# Minibinder design against a YlbF family regulator

The target was a YlbF family regulator from Clostridia.

Target sequence: MAKDAITMFKEAAAQLQREEAYLALEGTRKKNDEDEALQQLIGDFNLARIDLNSELSKSADKDQDKVNELNVKVNQLYNDIMANQSMAAYNEAKAELESVMNYVNAIINTAVNGGDPMTVEEPQQGGCSGSCASCSGCH

Starting binder sequence: SELIEELREMIEELQEMVDYLLDILENGDENGMSAAEKFEIIDMVMFLQNQIMQLYDMIDELEANQ

The predicted pose of the binder on its target:
């Protein structure tokens, strides 16, 4: 007995959870939670931001040099979190899974518009999301 | 003045939002937050902080011109 399309989509989604792109993302999520340096940066950000809030709440009695120092520290911690190796690896793995989902969308959209989904090729990984050097039409 | 008092009330509301977000961040591990979810909270805090600093600059300018 042939399966209907919905059942087949459910099975494909379950298979996706066993594939490299999904497993890599799950691995980076676990690595982020185990990354003590990242957790320290997040904690330091939280403390510095609380200290900044406490100083700002003094209004006219605030120490402007302290406010400036804390604001610089908060911004530096934010940039360090963005650049943390575990966070960067997570963002790269997330982008890879999004590329897989774009491919799935292309397959489905081709089929519903009367094309042959079996002929759909994987979209190029060199999209415009930050590496548009070879894409002259990207603004 | 009434304008300065309104700006201070806006700052207080924004600081309460920041306190709420920082509390979520502090409890993030107990609530199972991923690093990406924590970073989204941090992004929101940075946005609110920029607005708070702009409001303080406006108050400083108004007080200097009194």
């Amino acid at each position: 007995m042939a399966k209907d399309a919905i059942t087949m989509f459910k099975e494909a989604a379950a298979q996706l959870q066993r594939e490299e792109a999904y497993l890599a993302l799950e691995g980076t999520r676990k690595k982020n939670d185990e990354d003590e340096a990242l957790q320290q940066l997040i904690g330091d950000f939280n403390l510095a931001r609380i200290d900044l809030n406490s100083e700002l709440s003094k209004s006219a009695d605030k120490d402007q040099d302290k406010v400036n120092e804390l604001n610089v520290k908060v911004n530096q911690l934010y940039n360090d979190i963005m650049a943390n190796q575990s966070m960067a690896a997570y963002n790269e793995a997330k982008a890879e899974l999004e590329s897989v989902m774009n491919y799935v969308n292309a397959i489905i959209n081709t089929a519903v518009n009367g094309g042959d989904p079996m002929t759909v090729e994987e979209p190029q990984q060199g999209g415009c999301s930050g590496s548009c050097a070879s894409c002259s039409g990207c603004h | 003045s009434e304008l300065i008092e309104e700006l201070r009330e806006m700052i207080e509301e924004l600081q309460e939002m920041v306190d709420y977000l920082l509390d979520i961040l502090e409890n993030g591990d107990e609530n199972g937050m991923s690093a990406a979810e924590k970073f989204e909270i941090i992004d929101m805090v940075m946005f609110l902080q920029n607005q708070i600093m702009q409001l303080y600059d406006m108050i400083d300018e108004l007080e200097a011109n009194q």

All structures and binding effects described here were computational predictions, not measurements.

## 1. I42R and Y56K

Both substitutions fell in the binder's second helix. Binder I42 sat against the target's I42, F45 and Y78, while binder Y56 lay on target L56 and hydrogen-bonded to its backbone. Together, I42R and Y56K left a much weaker predicted binder, and the starting design remained the incumbent.

The mutant could not be placed reliably on the target, so its contacts were unknown. Burying arginine's charge in a hydrophobic patch was a plausible cause, although Y56K may also have contributed.

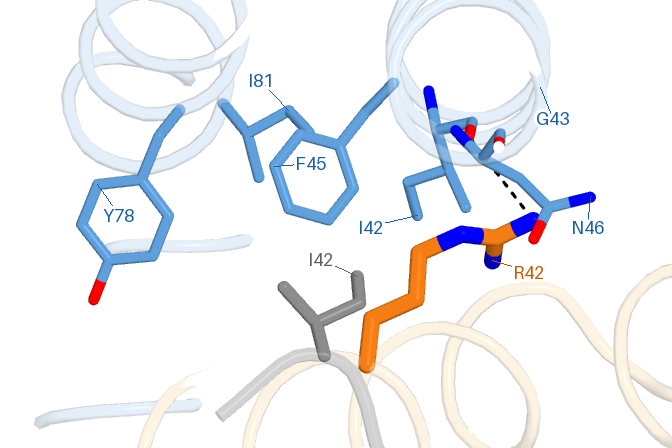
I42R near target I42, F45 and Y78, with the old side chain in gray, the new one in orange and target residues in blue. In every panel, a dashed line is a polar contact in that particular model; the text follows the consensus of the predictions, so the two can differ.

## 2. D19S and F39Y

Binder D19, in the first helix, hydrogen-bonded to target N53. Binder F39, in the second, nestled among target Y78, I81, M82 and M87. With D19S and F39Y in place, the binder was predicted to underperform the incumbent, and neither was kept.

Serine preserved the bond to N53, while tyrosine touched only M82 and M87. Its hydroxyl may have suited this largely nonpolar pocket poorly, but the two effects could not be separated.

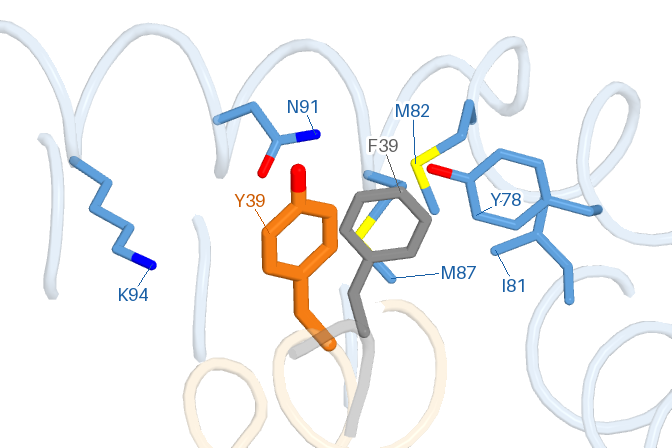
F39Y with target Y78, I81, M82 and M87.

## 3. F39L

This mutant put a smaller hydrophobic residue in place of binder F39, whose ring contacted target Y78, I81, M82 and M87. Relative to the incumbent, F39L was predicted to bind about the same, and phenylalanine stayed.

Leucine reached only M87. The ring's wider contacts therefore seemed dispensable, at least when the replacement was nonpolar.

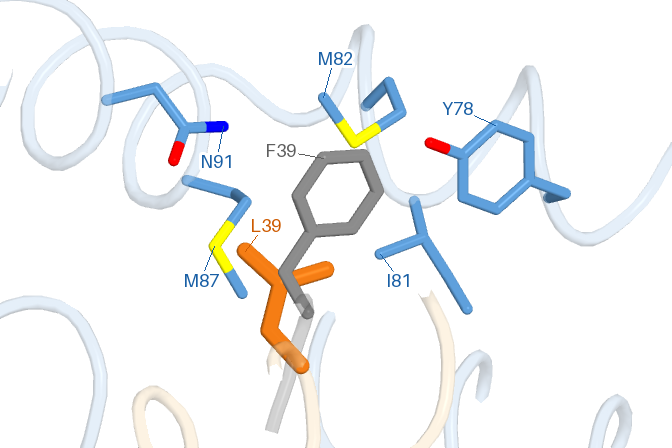
F39L with target Y78, I81, M82 and M87.

## 4. Q15N

Binder Q15, in the first helix, only grazed target N53 and L56. The computed verdict on Q15N was beneficial, and the mutant became the incumbent.

Asparagine kept the amide on a side chain one carbon shorter and made equally faint contact with the same residues. The contacts did not explain the gain.

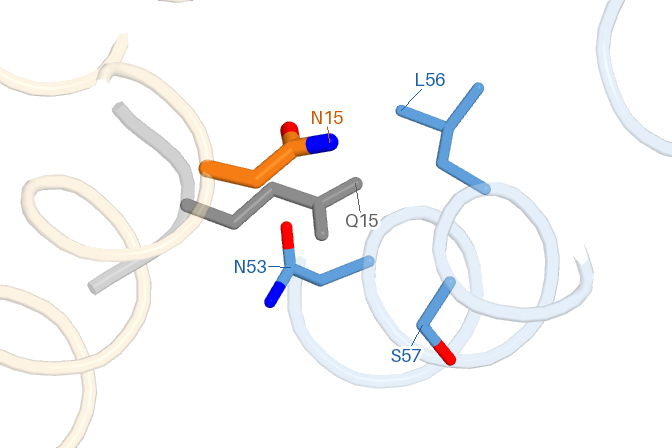
Q15N with target N53, L56 and S57.

## 5. L22K

Binder L22 rested against target R49 and I50 from the first helix. After L22K, the predicted affinity for the target was lower, and the substitution was dropped.

Lysine left I50 and only brushed R49, whose positive charge may have repelled it. Elsewhere, binder D19 and K38 lost their hydrogen bonds to target N53 and Q39. New contacts, including a salt bridge from binder D60 to target K62, apparently did not compensate.

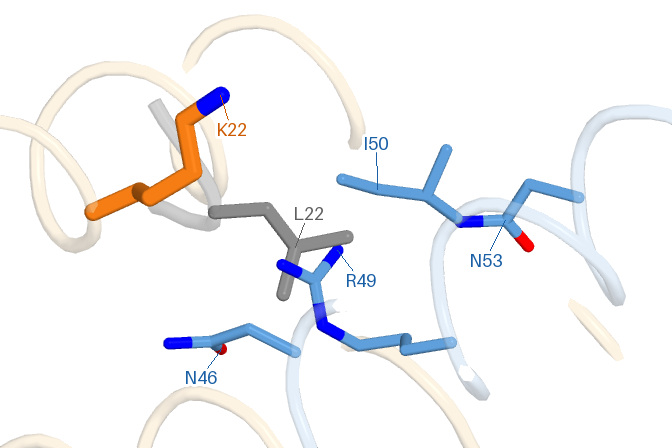
L22K with target N46, R49, I50 and N53.

## 6. I42F

An aromatic ring replaced binder I42, which had fitted against target I42, F45 and Y78. The predicted change in binding for I42F was a decrease, so isoleucine was retained.

Phenylalanine kept F45 and Y78 and reached I81, but lost the target's I42. Contacts along the binder's first helix also rearranged, with D19 trading its bond to target N53 for a salt bridge with target R49. The ring was probably too bulky to sit here without disturbing the fit.

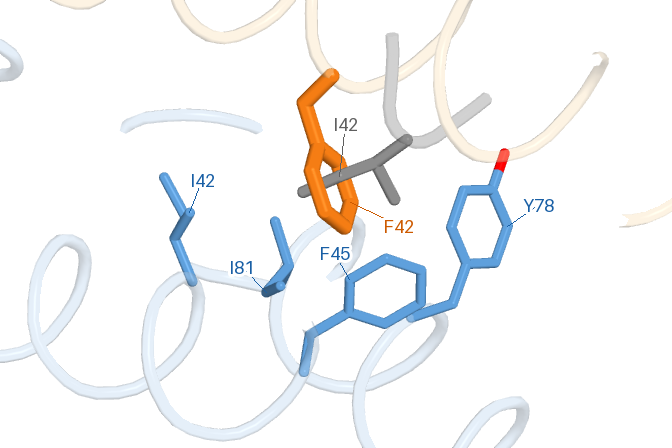
Binder substitution I42F with target I42, F45, Y78 and I81.

## 7. Q49R

Binder Q49, in the second helix, lay against target R49 and hydrogen-bonded to both it and target N71. Q49R left a weaker predicted binder and was not carried forward.

The new arginine kept the bond to N71 but lost contact with the target's R49, and binder K38 lost its bond to target Q39. Repulsion between the two arginines was a likely reason.

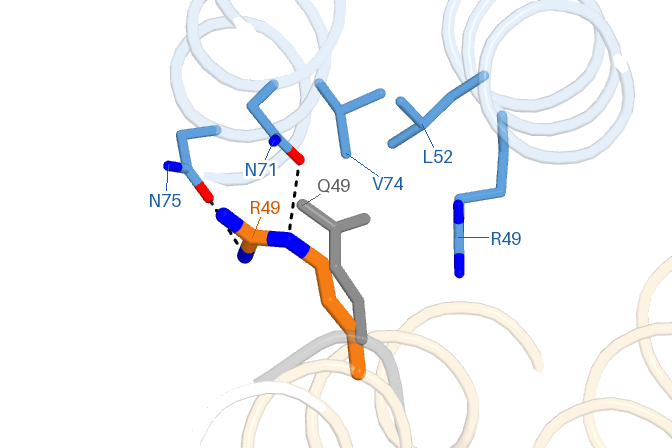
Binder substitution Q49R with target R49, L52 and N71.

## 8. E26D

Binder E26, in the first helix, made only marginal contact with target N46 and I50. With E26D in place, the binder roughly matched the incumbent in predicted binding, and the incumbent stood.

Aspartate kept just a faint contact with N46. Neither acidic residue engaged the target much, which probably explained why shortening the side chain mattered little.

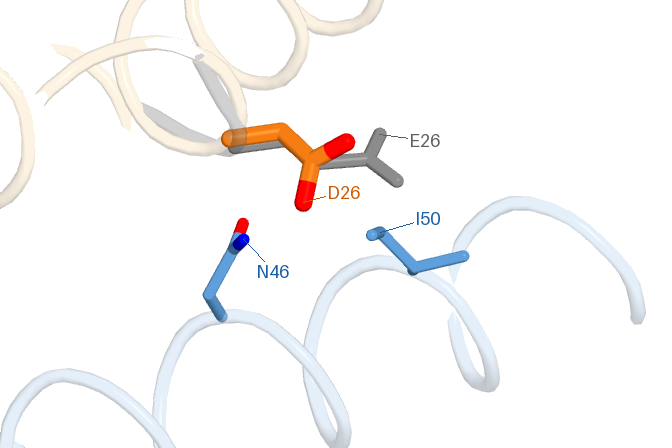
E26D with target N46 and I50.

## 9. L22A

Binder L22, which leaned on target R49 and I50, was cut back to a methyl group. Relative to the incumbent, L22A was expected to bind about equally well, and it was not adopted.

Alanine only skimmed target N46 and R49. Binder D19 lost its bond to target N53, while binder Q49 gained one and binder D60 paired with target K62. Since removing leucine's bulk was tolerated, the earlier penalty for lysine more likely came from its charge or length.

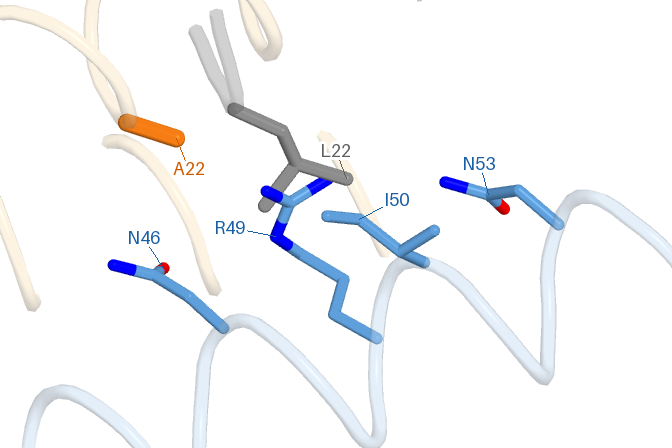
L22A with target N46, R49 and I50.

## 10. A35L

Binder A35, near the start of the second helix, touched target N32 and hydrogen-bonded through its backbone to target D33. A35L was computed to be detrimental and was discarded.

Leucine still touched N32 but found no new partners, and the backbone bond disappeared. Binder K38 also lost contact with target I42, as did binder F39 with target Y78. Leucine's reach may have pushed this end of the helix away.

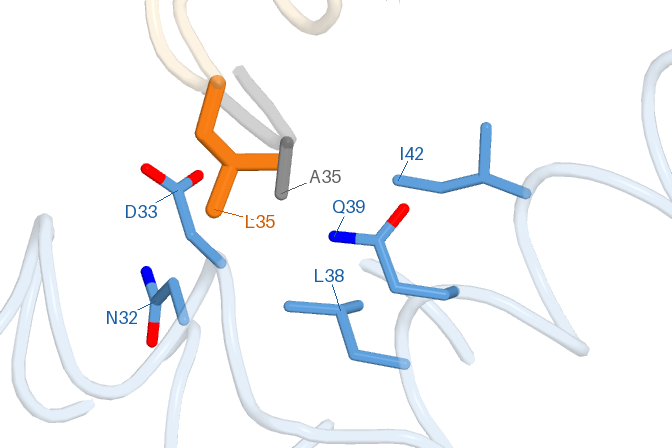
A35L with target N32, D33, L38, Q39 and I42.

## 11. V45F

Binder V45, midway along the second helix, sat against target F45 and R49. After V45F, the modelled affinity was far lower, and valine stayed.

The ring touched the same target residues, and binder D19 lost its bond to target N53. These modest changes did not account for the size of the drop, though crowding at a tightly fitted position was plausible.

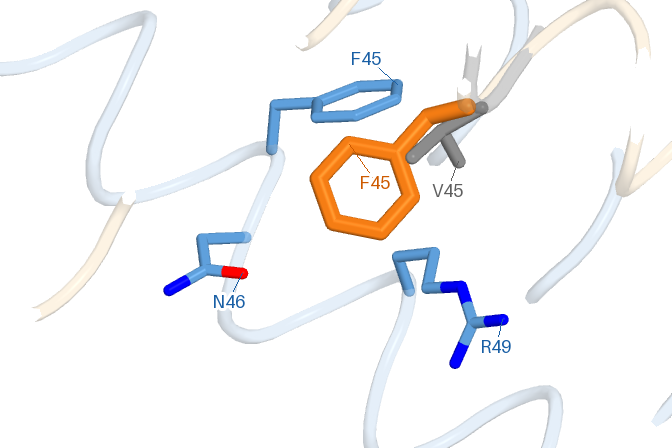
Binder substitution V45F with target F45, N46 and R49.

## 12. A36K

Binder A36, early in the second helix, contacted target Y90. For A36K, the predicted change in binding was essentially none, and the incumbent was unchanged.

Lysine still touched Y90, but the binder shifted on the target. Binder N15 took over from D19 in bonding to target N53, and binder D29 came close to the similarly charged target D33. The shift may have made room for lysine, with gains and losses roughly cancelling.

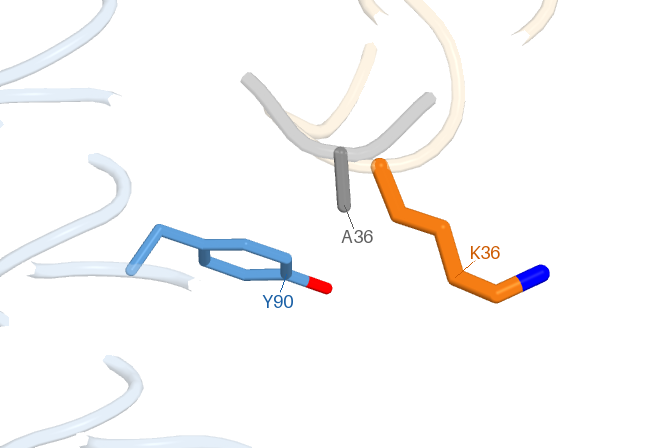
A36K beside target Y90, with the old binder overlaid on the new pose.

## 13. M53V and Y56V

Late in the second helix, binder M53 contacted target N71 and binder Y56 lay on target L56. M53V and Y56V together left the binder weaker in the prediction, and both were dropped.

V53 only grazed target L56 and N71, whereas V56 kept its contact with L56. Several distant contacts were also exchanged. Shorter reach, or valine's modest helix propensity, could have been responsible, but neither substitution was tested alone.

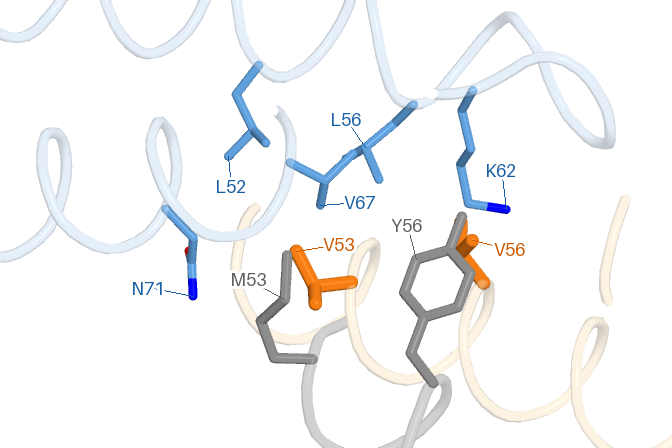
M53V and Y56V with target L52, L56, V67 and N71.

## 14. D43E

Binder D43, in the second helix, hydrogen-bonded to target Y78. With D43E in place, the binder was predicted to outperform the incumbent and replaced it, carrying Q15N along.

Glutamate kept the bond to Y78, and binder M46 lost contact with target V74. The contacts offered no clear explanation. The extra methylene may have allowed a more relaxed hydrogen bond, and glutamate generally favors helices more than aspartate does.

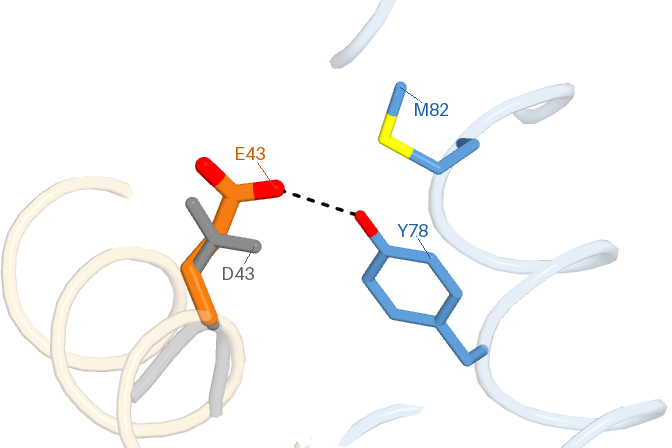
D43E with target Y78 and M82.

## 15. Q49H

Histidine replaced binder Q49, which hydrogen-bonded to target R49 and N71. Relative to the incumbent, Q49H was predicted to bind better, and it joined Q15N and D43E in the new incumbent.

Histidine preserved the bonds and also set its ring against target N71 and V74, while binder Y56 gained contact with target V67. A compact, mostly neutral ring probably suited the site by adding packing without the repulsion that arginine brought.

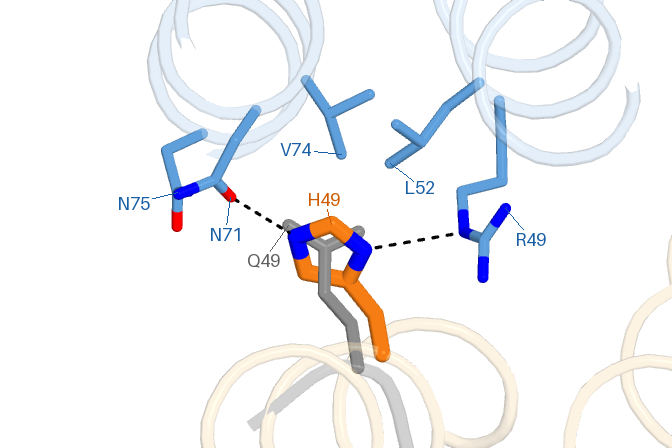
Q49H with target R49, N71 and V74.

## 16. L25Y and Y56Q

Binder L25, in the first helix, contacted target I42 and N46. Binder Y56 spanned target L56, V67 and the loop residue K62. The computed verdict on L25Y with Y56Q was strongly detrimental, and neither was retained.

Y25 kept only I42, and Q56 only L56. Binder L22 also came away from target R49 and I50, and binder K38 lost its bond to target Q39. The bulkier residue at 25 may have displaced the first helix, or the missing ring at 56 may have loosened the second.

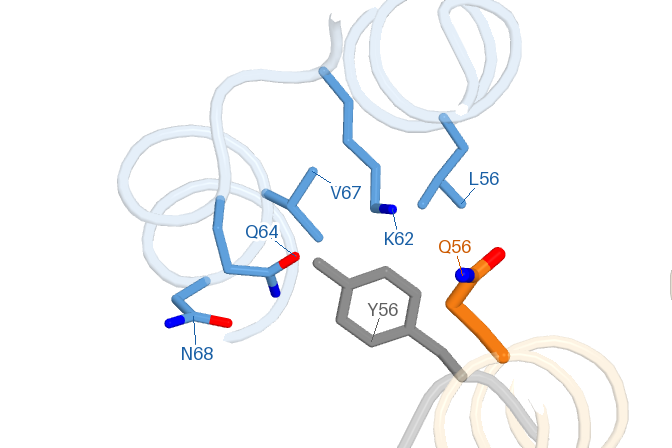
Y56Q with target L56, K62 and V67.

## 17. D19R

This substitution reversed the charge of binder D19, which hydrogen-bonded to target N53. After D19R, the predicted affinity was about the same, and aspartate stayed.

Arginine made only glancing contact with N53, while binder N15 settled against target L56. The hydrogen bond seemed to contribute little or to be easily offset. This hinted, without proving it, that F39Y had been the costlier partner of D19S.

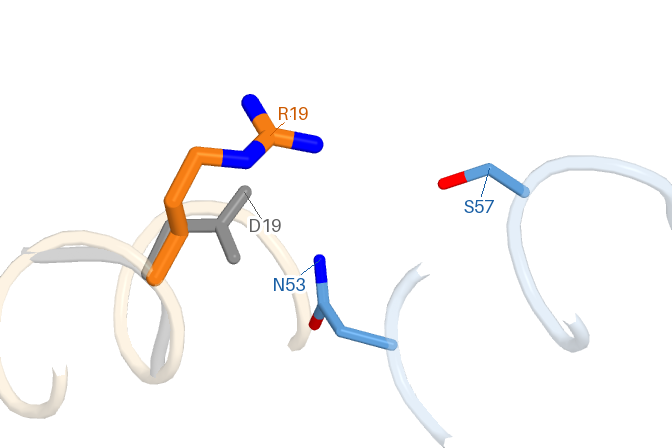
D19R with target N53 and S57.

## 18. E26T and A35V

Binder E26 lay at the fringe of target N46 and I50. Binder A35 touched target N32, with its backbone bonded to target D33. The predicted change in binding for E26T with A35V was an increase, and both entered the incumbent.

Threonine formed a hydrogen bond to N46. Valine preserved alanine's contacts and added target L38, Q39 and I42, apparently filling a space that the longer leucine had not fitted. Binder H49 and Y56 lost some packing, against target N71 and V67 respectively. Either substitution, or both, could have produced the gain.

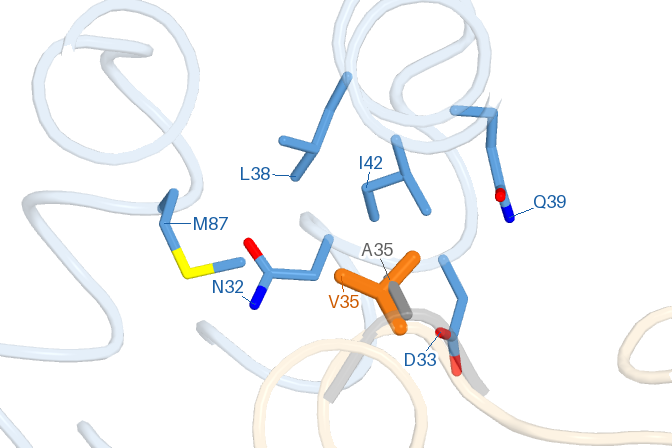
A35V with target N32, D33, L38, Q39 and I42.

## 19. V45F

V45F was tried again on the updated incumbent, in which binder V45 contacted only target F45. It left a far weaker predicted binder and was not kept.

The ring reached target F45, R49 and V74. However, binder V18 and H49 lost their respective contact and hydrogen bond with target R49, and binder Y56 came off target L56. A large penalty in both backgrounds suggested that the ring wedged the surfaces out of register.

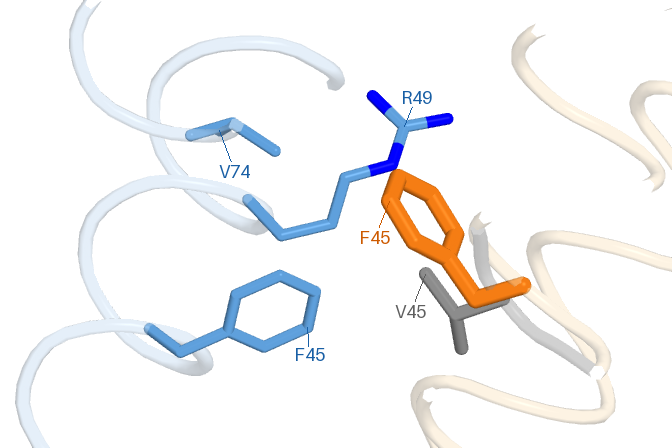
Binder substitution V45F with target F45, R49 and V74.

## The best design and what the target favored

The best design was the mutant from trial 18, carrying Q15N, E26T, A35V, D43E and Q49H. It was predicted to bind far better than the starting design, with a confidently modelled interface.

Final binder sequence: SELIEELREMIEELNEMVDYLLDILTNGDENGMSVAEKFEIIEMVMFLHNQIMQLYDMIDELEANQ

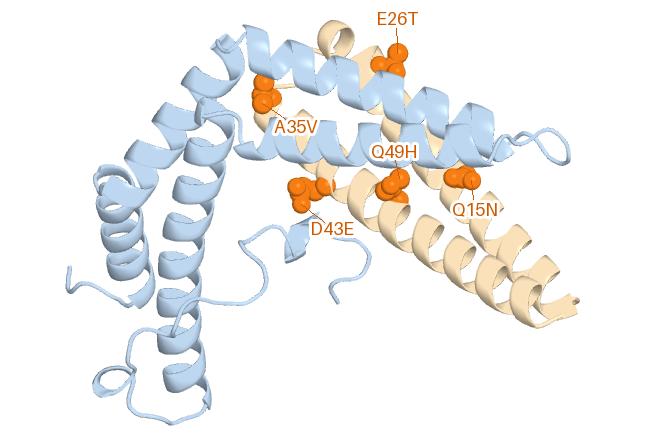
The final complex, with the target in pale blue, the binder in pale orange and side chains that differ from the start as orange spheres.

The predictions favored a closely fitted hydrophobic core on the binder's second helix. Binder I42, V45 and M46 gathered around target F45, with I42 and M46 also meeting target Y78. Positions 42 and 45 did best with their branched aliphatic residues. Binder F39 covered target I81, M82 and M87, though leucine served about as well. Valine at binder position 35 fitted among target N32, L38, Q39 and I42, but its benefit was seen only together with E26T.

Around that core, the predictions favored glutamate at binder position 43 for target Y78, histidine at 49 for target R49 and N71, and asparagine at 15 near target N53. Threonine at 26 supplied a partner for target N46. Binder positions 19, 22 and 36 tolerated arginine, alanine and lysine respectively. Tyrosine at 56, against target L56, was the cautious choice, since every mutant replacing it was predicted to bind worse, though each carried a second substitution.

The predictions argued against phenylalanine at binder position 42 and especially at 45, leucine at 35, and positive charge at 22 or 49, next to the target's R49.